# Designing a minibinder for a Nocardia anti-sigma factor

Our target is an anti-sigma factor from Nocardia: MGMVEKVSPDAGTTAVGFQVPADAAQLMMVRALTETIALVADFGIDEATDIRLAVDEVVSALIVDAAAGSVIDCTFTASDTTMDVRVAAVTTTAGGPDTAGFGWHIVSTLTQWVKTESSDYDAAVGGHPTVVEFRWARGGTDVD

We start from this binder: MSEEERREELIEELEEEIEGLEIRMEDSEEVMEYYEERAEESDDEDDKDYYRETYDYLKEKYFKFKRRRKEVKEEKEALEQ

Every structure and binding effect here is inferred by computation, not observed.

## Gly20Lys + Arg24Lys + Asp27Phe

We begin on the binder's first helix. Gly20 makes no lasting contact, Arg24 grazes target Asp142, and Asp27 brushes target His105 and Thr109.

The variant is predicted to bind more tightly and becomes the parent, the design we mutate next. Lys20 stays free, Lys24 hydrogen-bonds to the backbone of target Asp142, and Phe27 lies against target Ile106, Thr109 and Leu110. A ring plausibly suits that greasy patch better than a carboxylate, though the three mutations share the credit.

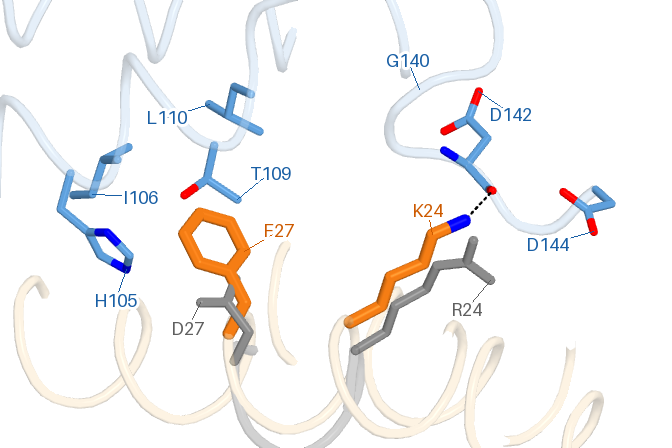
Asp27Phe and Arg24Lys near target Ile106, Thr109, Leu110 and Asp142, with old side chains gray, new ones orange and target residues blue. The close-ups each come from a single predicted structure, whose polar contacts are dashed; the description keeps to bonds found in a majority of the models.

## Lys61Leu

On the second helix, binder Lys61 forms a salt bridge with target Asp50 and a hydrogen bond to the backbone of target Thr141.

Under Lys61Leu, predicted binding is far worse, so we keep the parent. Leucine finds no steady partner, and binder Phe27 loses target Leu110. This acidic spot probably needs the positive charge.

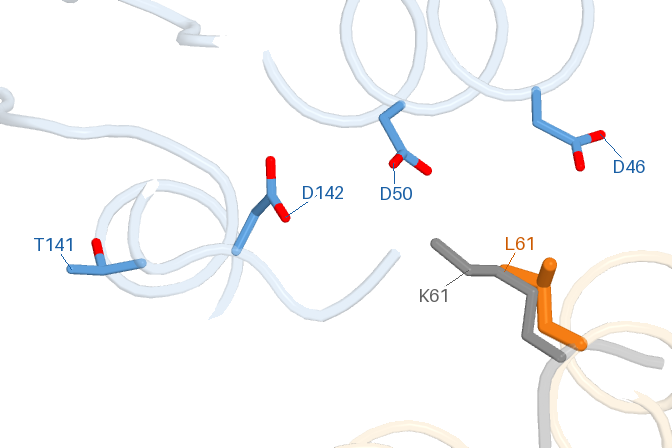
Lys61Leu beside target Asp46, Asp50, Thr141 and Asp142.

## Tyr34Trp + Arg38Gln + Arg68Val

Binder Tyr34 and Arg38 both hold target Glu57, by hydrogen bond and salt bridge respectively. Tyr34 also touches target Phe102 and Ile106, while binder Arg68 rests on target Val143.

In silico, affinity declines relative to the parent. Trp34 keeps the hydrophobic contacts, but Gln38 and Val68 engage nothing. Binder Glu30 gains a hydrogen bond to target His105, while binder Lys64 loses its bridge to target Asp46. Releasing Glu57 twice over is a likely cost.

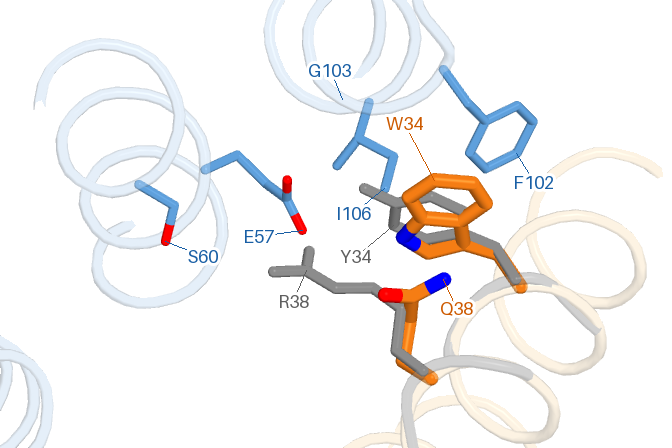
Tyr34Trp and Arg38Gln near target Glu57, Phe102 and Ile106.

## Tyr35Ile + Tyr50Gln + Lys64Asn

Binder Tyr35 contacts target Leu53 and Ile106 and hydrogen-bonds to Glu57. Binder Tyr50 lies across target Arg31, Arg52 and Asp56, and binder Lys64 pairs with target Asp46.

This combination is a large predicted loss for binding. The variant cannot be placed reliably on the target, so we can read no new contacts or single out a culprit.

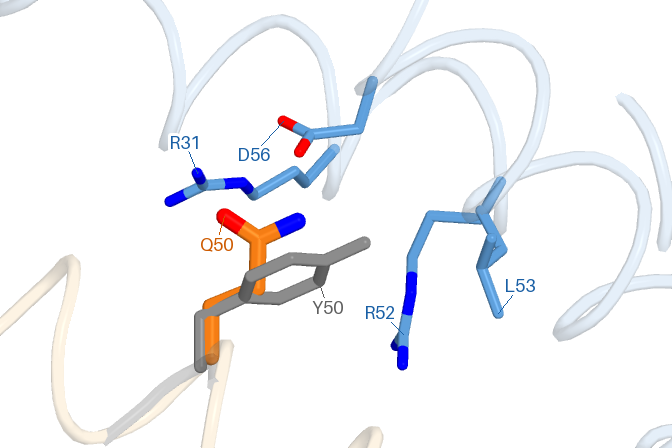
Tyr50Gln, overlaid on the parent's pose, with target Arg31, Arg52, Leu53 and Asp56.

## Asp47Leu

Binder Asp47, on the second helix, makes a salt bridge with target Arg31.

The modelled complex is much weaker than the parent's. The binder shifts, Leu47 settles on target Ala24, and binder Glu53 takes over Arg31. Contacts with target Met28, Arg52 and Leu53 give way to others with Ala25 and Leu27. The original charge pair seems to keep the helix in register.

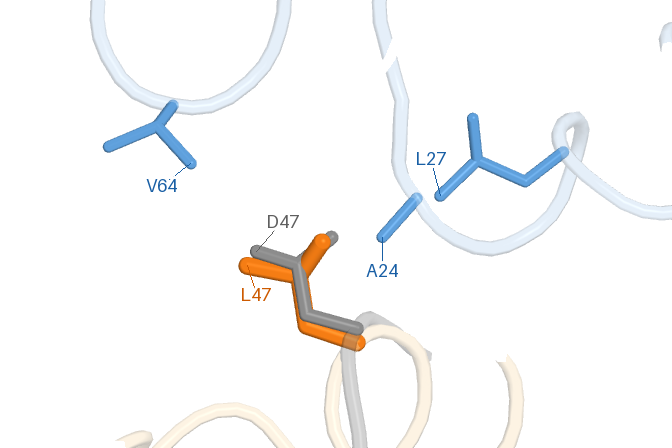
Asp47Leu near target Ala24, Leu27 and Val64, with the parent overlaid on the variant's pose.

## Tyr35Arg

Back to binder Tyr35, which touches target Leu53 and Ile106 while hydrogen-bonding to Glu57.

Under Tyr35Arg, computed binding is far worse. Arginine does form salt bridges with target Asp56 and Glu57, but the hydrophobic contacts go, and binder Tyr34 and Arg38 both lose Glu57. New charge pairs apparently cannot repay the network they displace.

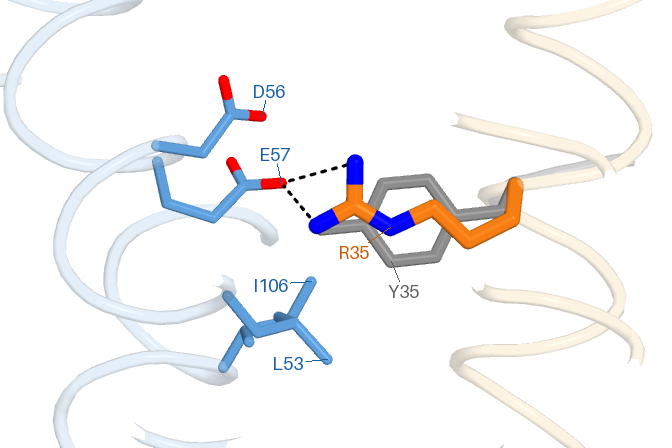
Tyr35Arg among target Leu53, Asp56, Glu57 and Ile106.

## Val31Ser + Tyr57His + Phe65Trp

Binder Val31 sits against target Phe102 and Ile106. Binder Tyr57 touches target Asp46 and Thr49, hydrogen-bonding to Asp50 and the Asp46 backbone. Binder Phe65 meets target Asp142 and Val143.

In silico, affinity is on par with the parent, which stays. Ser31 only skims its neighbors, His57 loses the backbone bond, and Trp65 contacts target Thr141 and Val143. Binder Phe27 gains target His105, but binder Lys64 loses its salt bridge. Gains and losses may be cancelling.

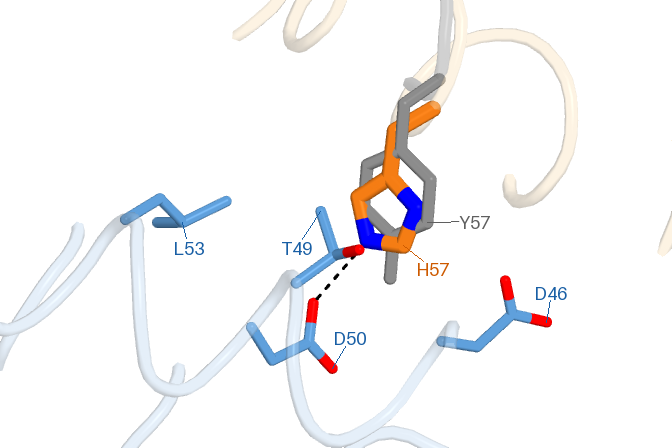
Tyr57His beside target Asp46, Thr49, Asp50 and Leu53.

## Lys61Thr

We return to binder Lys61, partner of target Asp50 and the Thr141 backbone.

Lys61Thr is a predicted loss for binding. Threonine makes no lasting contact. It is polar, but presumably lacks both the reach and the charge.

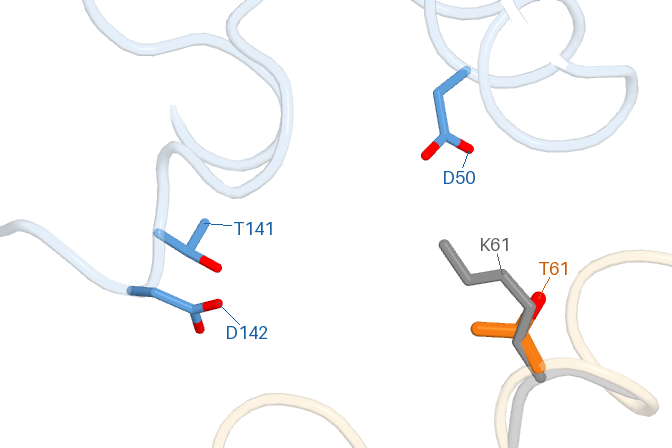
Lys61Thr near target Asp50, Thr141 and Asp142.

## Tyr57Trp

Binder Tyr57 lies on target Asp46 and Thr49, with hydrogen bonds to Asp50 and the Asp46 backbone.

The variant is expected to bind less tightly than the parent. Tryptophan touches all three and hydrogen-bonds to Asp46, but no longer to Asp50, and binder Tyr34 loses its packing against target Glu57. The bigger ring probably cannot reproduce tyrosine's polar geometry.

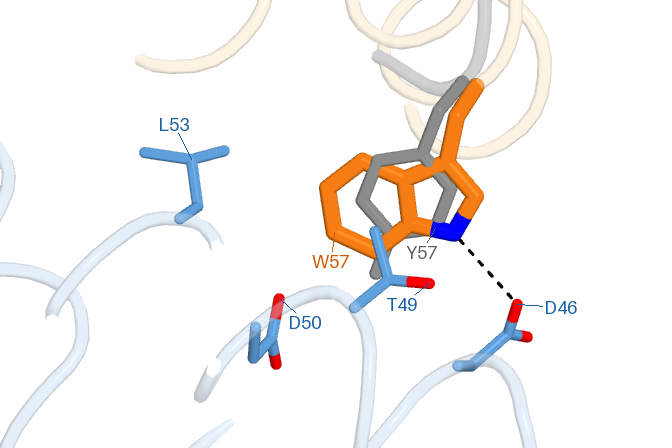
Tyr57Trp with target Asp46, Thr49, Asp50 and Leu53.

## Lys61Tyr

Now a tyrosine replaces binder Lys61, the link to target Asp50 and Thr141.

Under Lys61Tyr, predicted binding is far worse. Tyrosine hydrogen-bonds to Thr141, but the salt bridge goes, and binder Phe27 loses target Leu110. Leucine, threonine and tyrosine all fall short, which points to the charge.

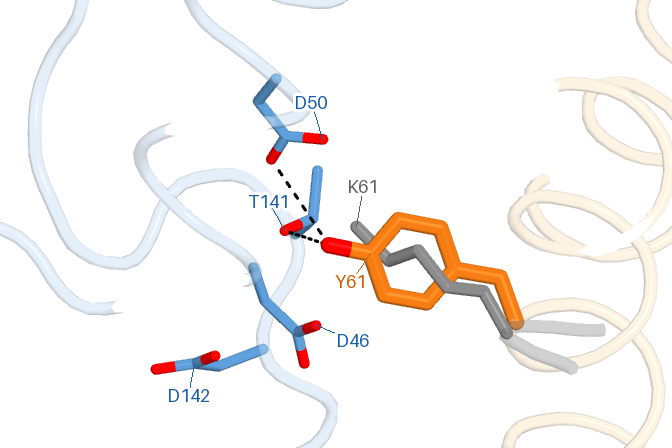
Lys61Tyr beside target Asp46, Asp50, Thr141 and Asp142.

## Val31Ser

Here we change only binder Val31, which rests against target Phe102 and Ile106.

In silico, affinity improves, and this variant becomes the parent. Serine hardly touches either residue, yet binder Phe27 gains target His105. A smaller side chain may let the helix settle more comfortably. In hindsight, Tyr57His and Phe65Trp together probably masked this benefit.

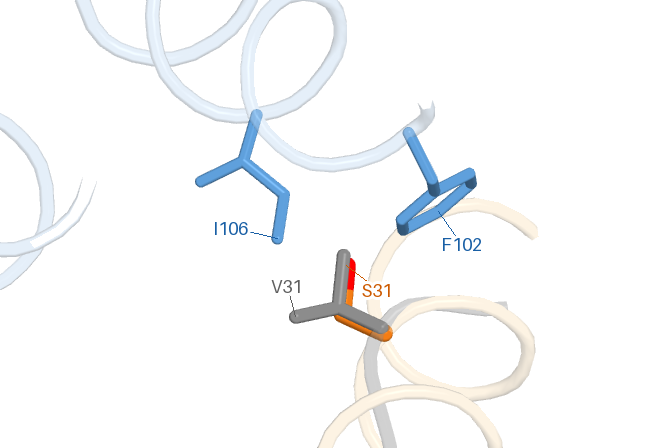
Val31Ser facing target Phe102 and Ile106.

## Phe27Met + Glu30His + Arg68Met

Binder Phe27 now covers target His105, Ile106, Thr109 and Leu110. Binder Glu30 leans on target Phe102, and binder Arg68 on target Val143.

The trio is a predicted loss for binding. His30 and Met68 keep those partners, while Met27 trades target Leu110 for Phe102. A flexible chain may fill the patch less well than a ring, but the contacts change too little to settle it.

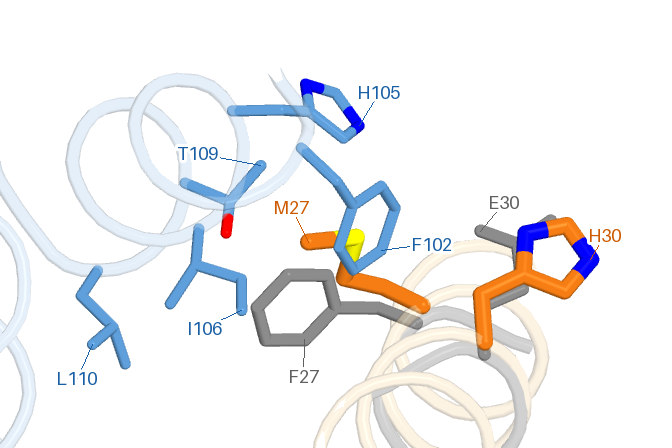
Phe27Met and Glu30His near target Phe102, His105, Ile106, Thr109 and Leu110.

## Lys24Leu

Binder Lys24 donates a hydrogen bond to the backbone of target Asp142.

The modelled complex is weaker than the parent's. Leucine touches target Thr141 instead, and binder Ser31 gains contact with target Phe102. This acidic stretch of the target seems to prefer a positively charged donor.

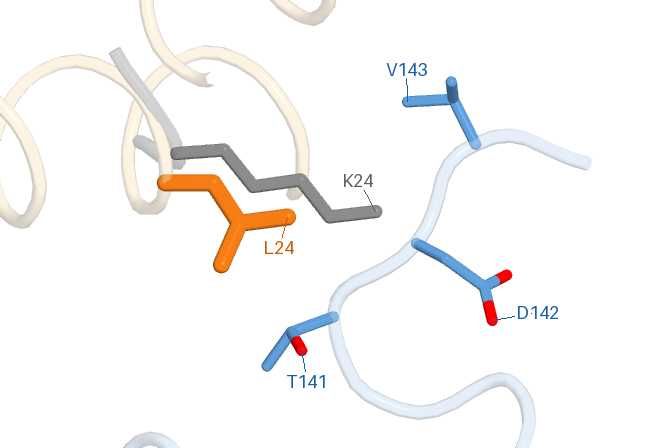
Lys24Leu beside target Thr141, Asp142 and Val143.

## Phe27Gln + Tyr34Lys + Arg68Tyr

Binder Phe27 covers the patch around target Ile106. Binder Tyr34 joins target Glu57, Phe102 and Ile106, and binder Arg68 touches target Val143.

Under these mutations, computed binding is far worse. Tyr68 keeps its partner, but Gln27 retains only target Thr109, and Lys34 only target Phe102. Stripping both rings from Ile106 is the likeliest explanation, though neither is tested alone.

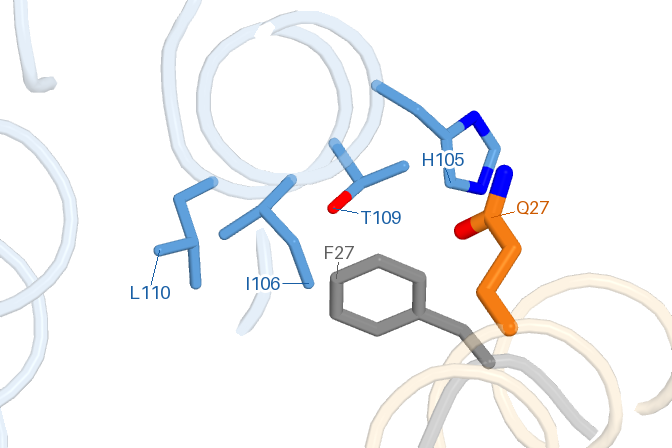
Phe27Gln with target His105, Ile106, Thr109 and Leu110.

## Tyr57Thr

In this parent, binder Tyr57 touches target Asp46, Thr49 and Leu53 and hydrogen-bonds to Asp46 and Asp50.

In silico, affinity declines. Threonine just grazes target Thr49, and a new hydrogen bond from binder Tyr51 to target Arg31 does not compensate. The hydroxyl apparently needs the ring to carry it within reach.

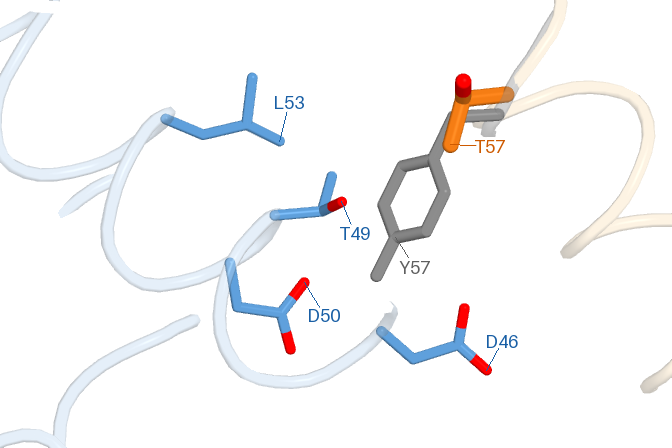
Tyr57Thr near target Asp46, Thr49, Asp50 and Leu53.

## Glu17Gln

Binder Glu17, on the first helix, has no steady partner on the target.

Glu17Gln is predicted to be binding-neutral, and we keep the parent. Glutamine only brushes target Asp144, so this position is probably too peripheral for its charge to matter much.

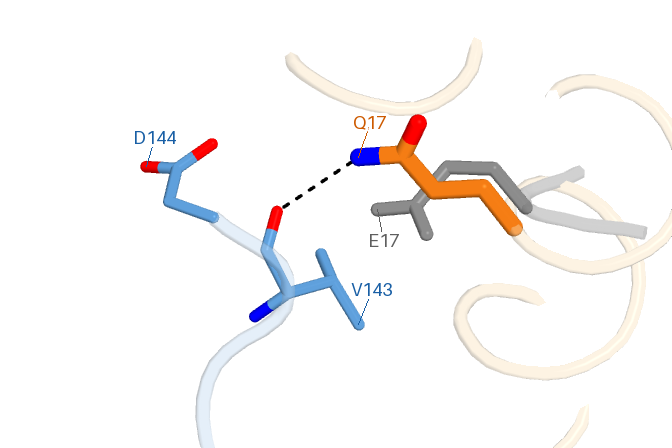
Glu17Gln near target Val143 and Asp144.

## Glu17Leu + Asp46Val + Tyr57Lys

Binder Glu17 is unengaged, and the binder's own Asp46 rests on target Met28. Binder Tyr57 spans target Asp46, Thr49, Asp50 and Leu53.

The variant is predicted to bind less tightly. Val46 keeps Met28, binder Leu17 and Leu21 reach target Val143, and binder Lys24 bonds to the target's Thr141 backbone. Lys57, however, retains only target Thr49 and lands near the positive target Arg52. That repulsion and the lost hydrogen bonds may outweigh the additions.

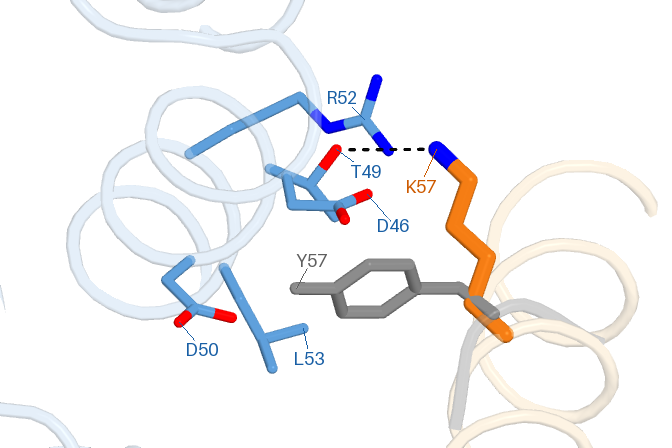
Tyr57Lys among target Asp46, Thr49, Asp50, Arg52 and Leu53.

## Ser31Ile

Binder Ser31 sits lightly against target Phe102 and Ile106.

Under Ser31Ile, predicted binding is far worse. Isoleucine does pack against Ile106, so the contacts alone don't explain the drop. But serine outperforms both valine and isoleucine, suggesting that space is tight despite the hydrophobic surroundings.

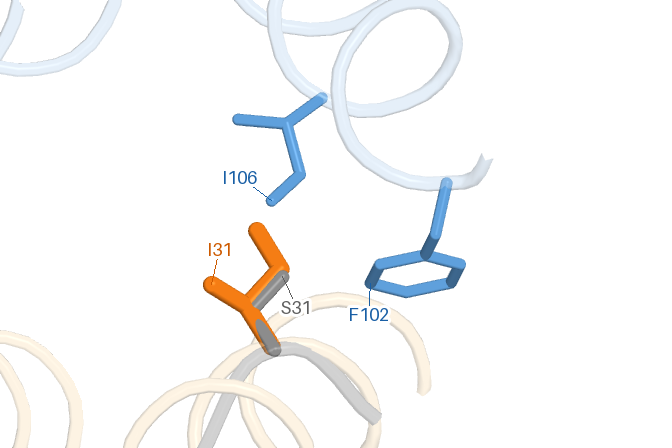
Ser31Ile facing target Phe102 and Ile106.

## Glu17Val + Arg38Ala + Tyr57Asn

Binder Glu17 is free, binder Arg38 pairs with target Glu57, and binder Tyr57 hydrogen-bonds to target Asp46 and Asp50.

In silico, affinity declines relative to the parent. Val17 skims target Val143, Ala38 touches nothing, and Asn57 only grazes target Thr49 and Arg52. New contacts from binder Leu21, Lys24 and Glu53 seemingly cannot replace the lost polar anchors.

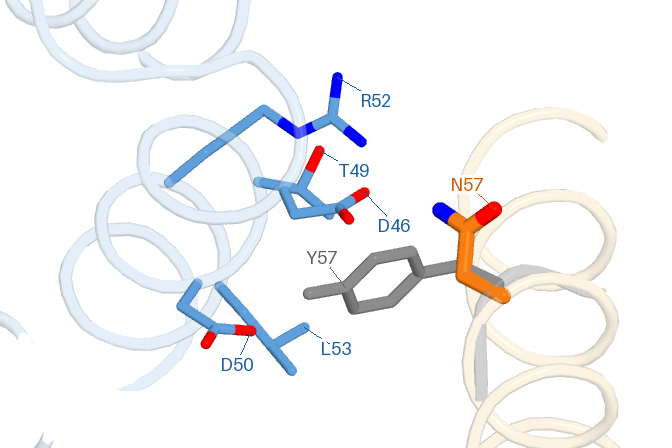
Tyr57Asn beside target Asp46, Thr49, Asp50, Arg52 and Leu53.

## What this target wants

The best design carries Gly20Lys + Arg24Lys + Asp27Phe + Val31Ser. It has a confidently modelled interface and is predicted to bind better than the start.

Here is its sequence: MSEEERREELIEELEEEIEKLEIKMEFSEESMEYYEERAEESDDEDDKDYYRETYDYLKEKYFKFKRRRKEVKEEKEALEQ

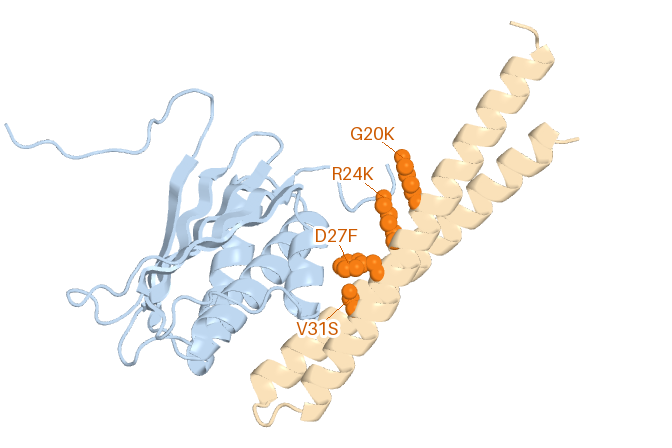
The final complex, with the target pale blue, the binder pale orange and side chains that differ from the start as orange spheres.

On the binder's first helix, the predictions favor rings at positions 27, 34 and 35 around target Ile106, with a small serine at 31. The two tyrosines and binder Arg38 also hold target Glu57, and binder Lys24 reaches the backbone of target Asp142. Support for positions 27, 34 and 38 comes only from combined mutations.

On the second helix, they favor an acid at 47 for target Arg31, tyrosine at 57 for target Asp46 and Asp50, and lysine at 61. That lysine outperforms every substitute, although its bridge to target Asp50 is not a steady feature of the final model. Binder Tyr50, against target Arg31, Arg52 and Asp56, and binder Lys64, paired with target Asp46, also look worth keeping, though neither is tested alone.

The predictions argue against bulk at binder position 31, against giving up the charges at 24, 47 and 61, and against trading an interface tyrosine for a charged or shorter side chain.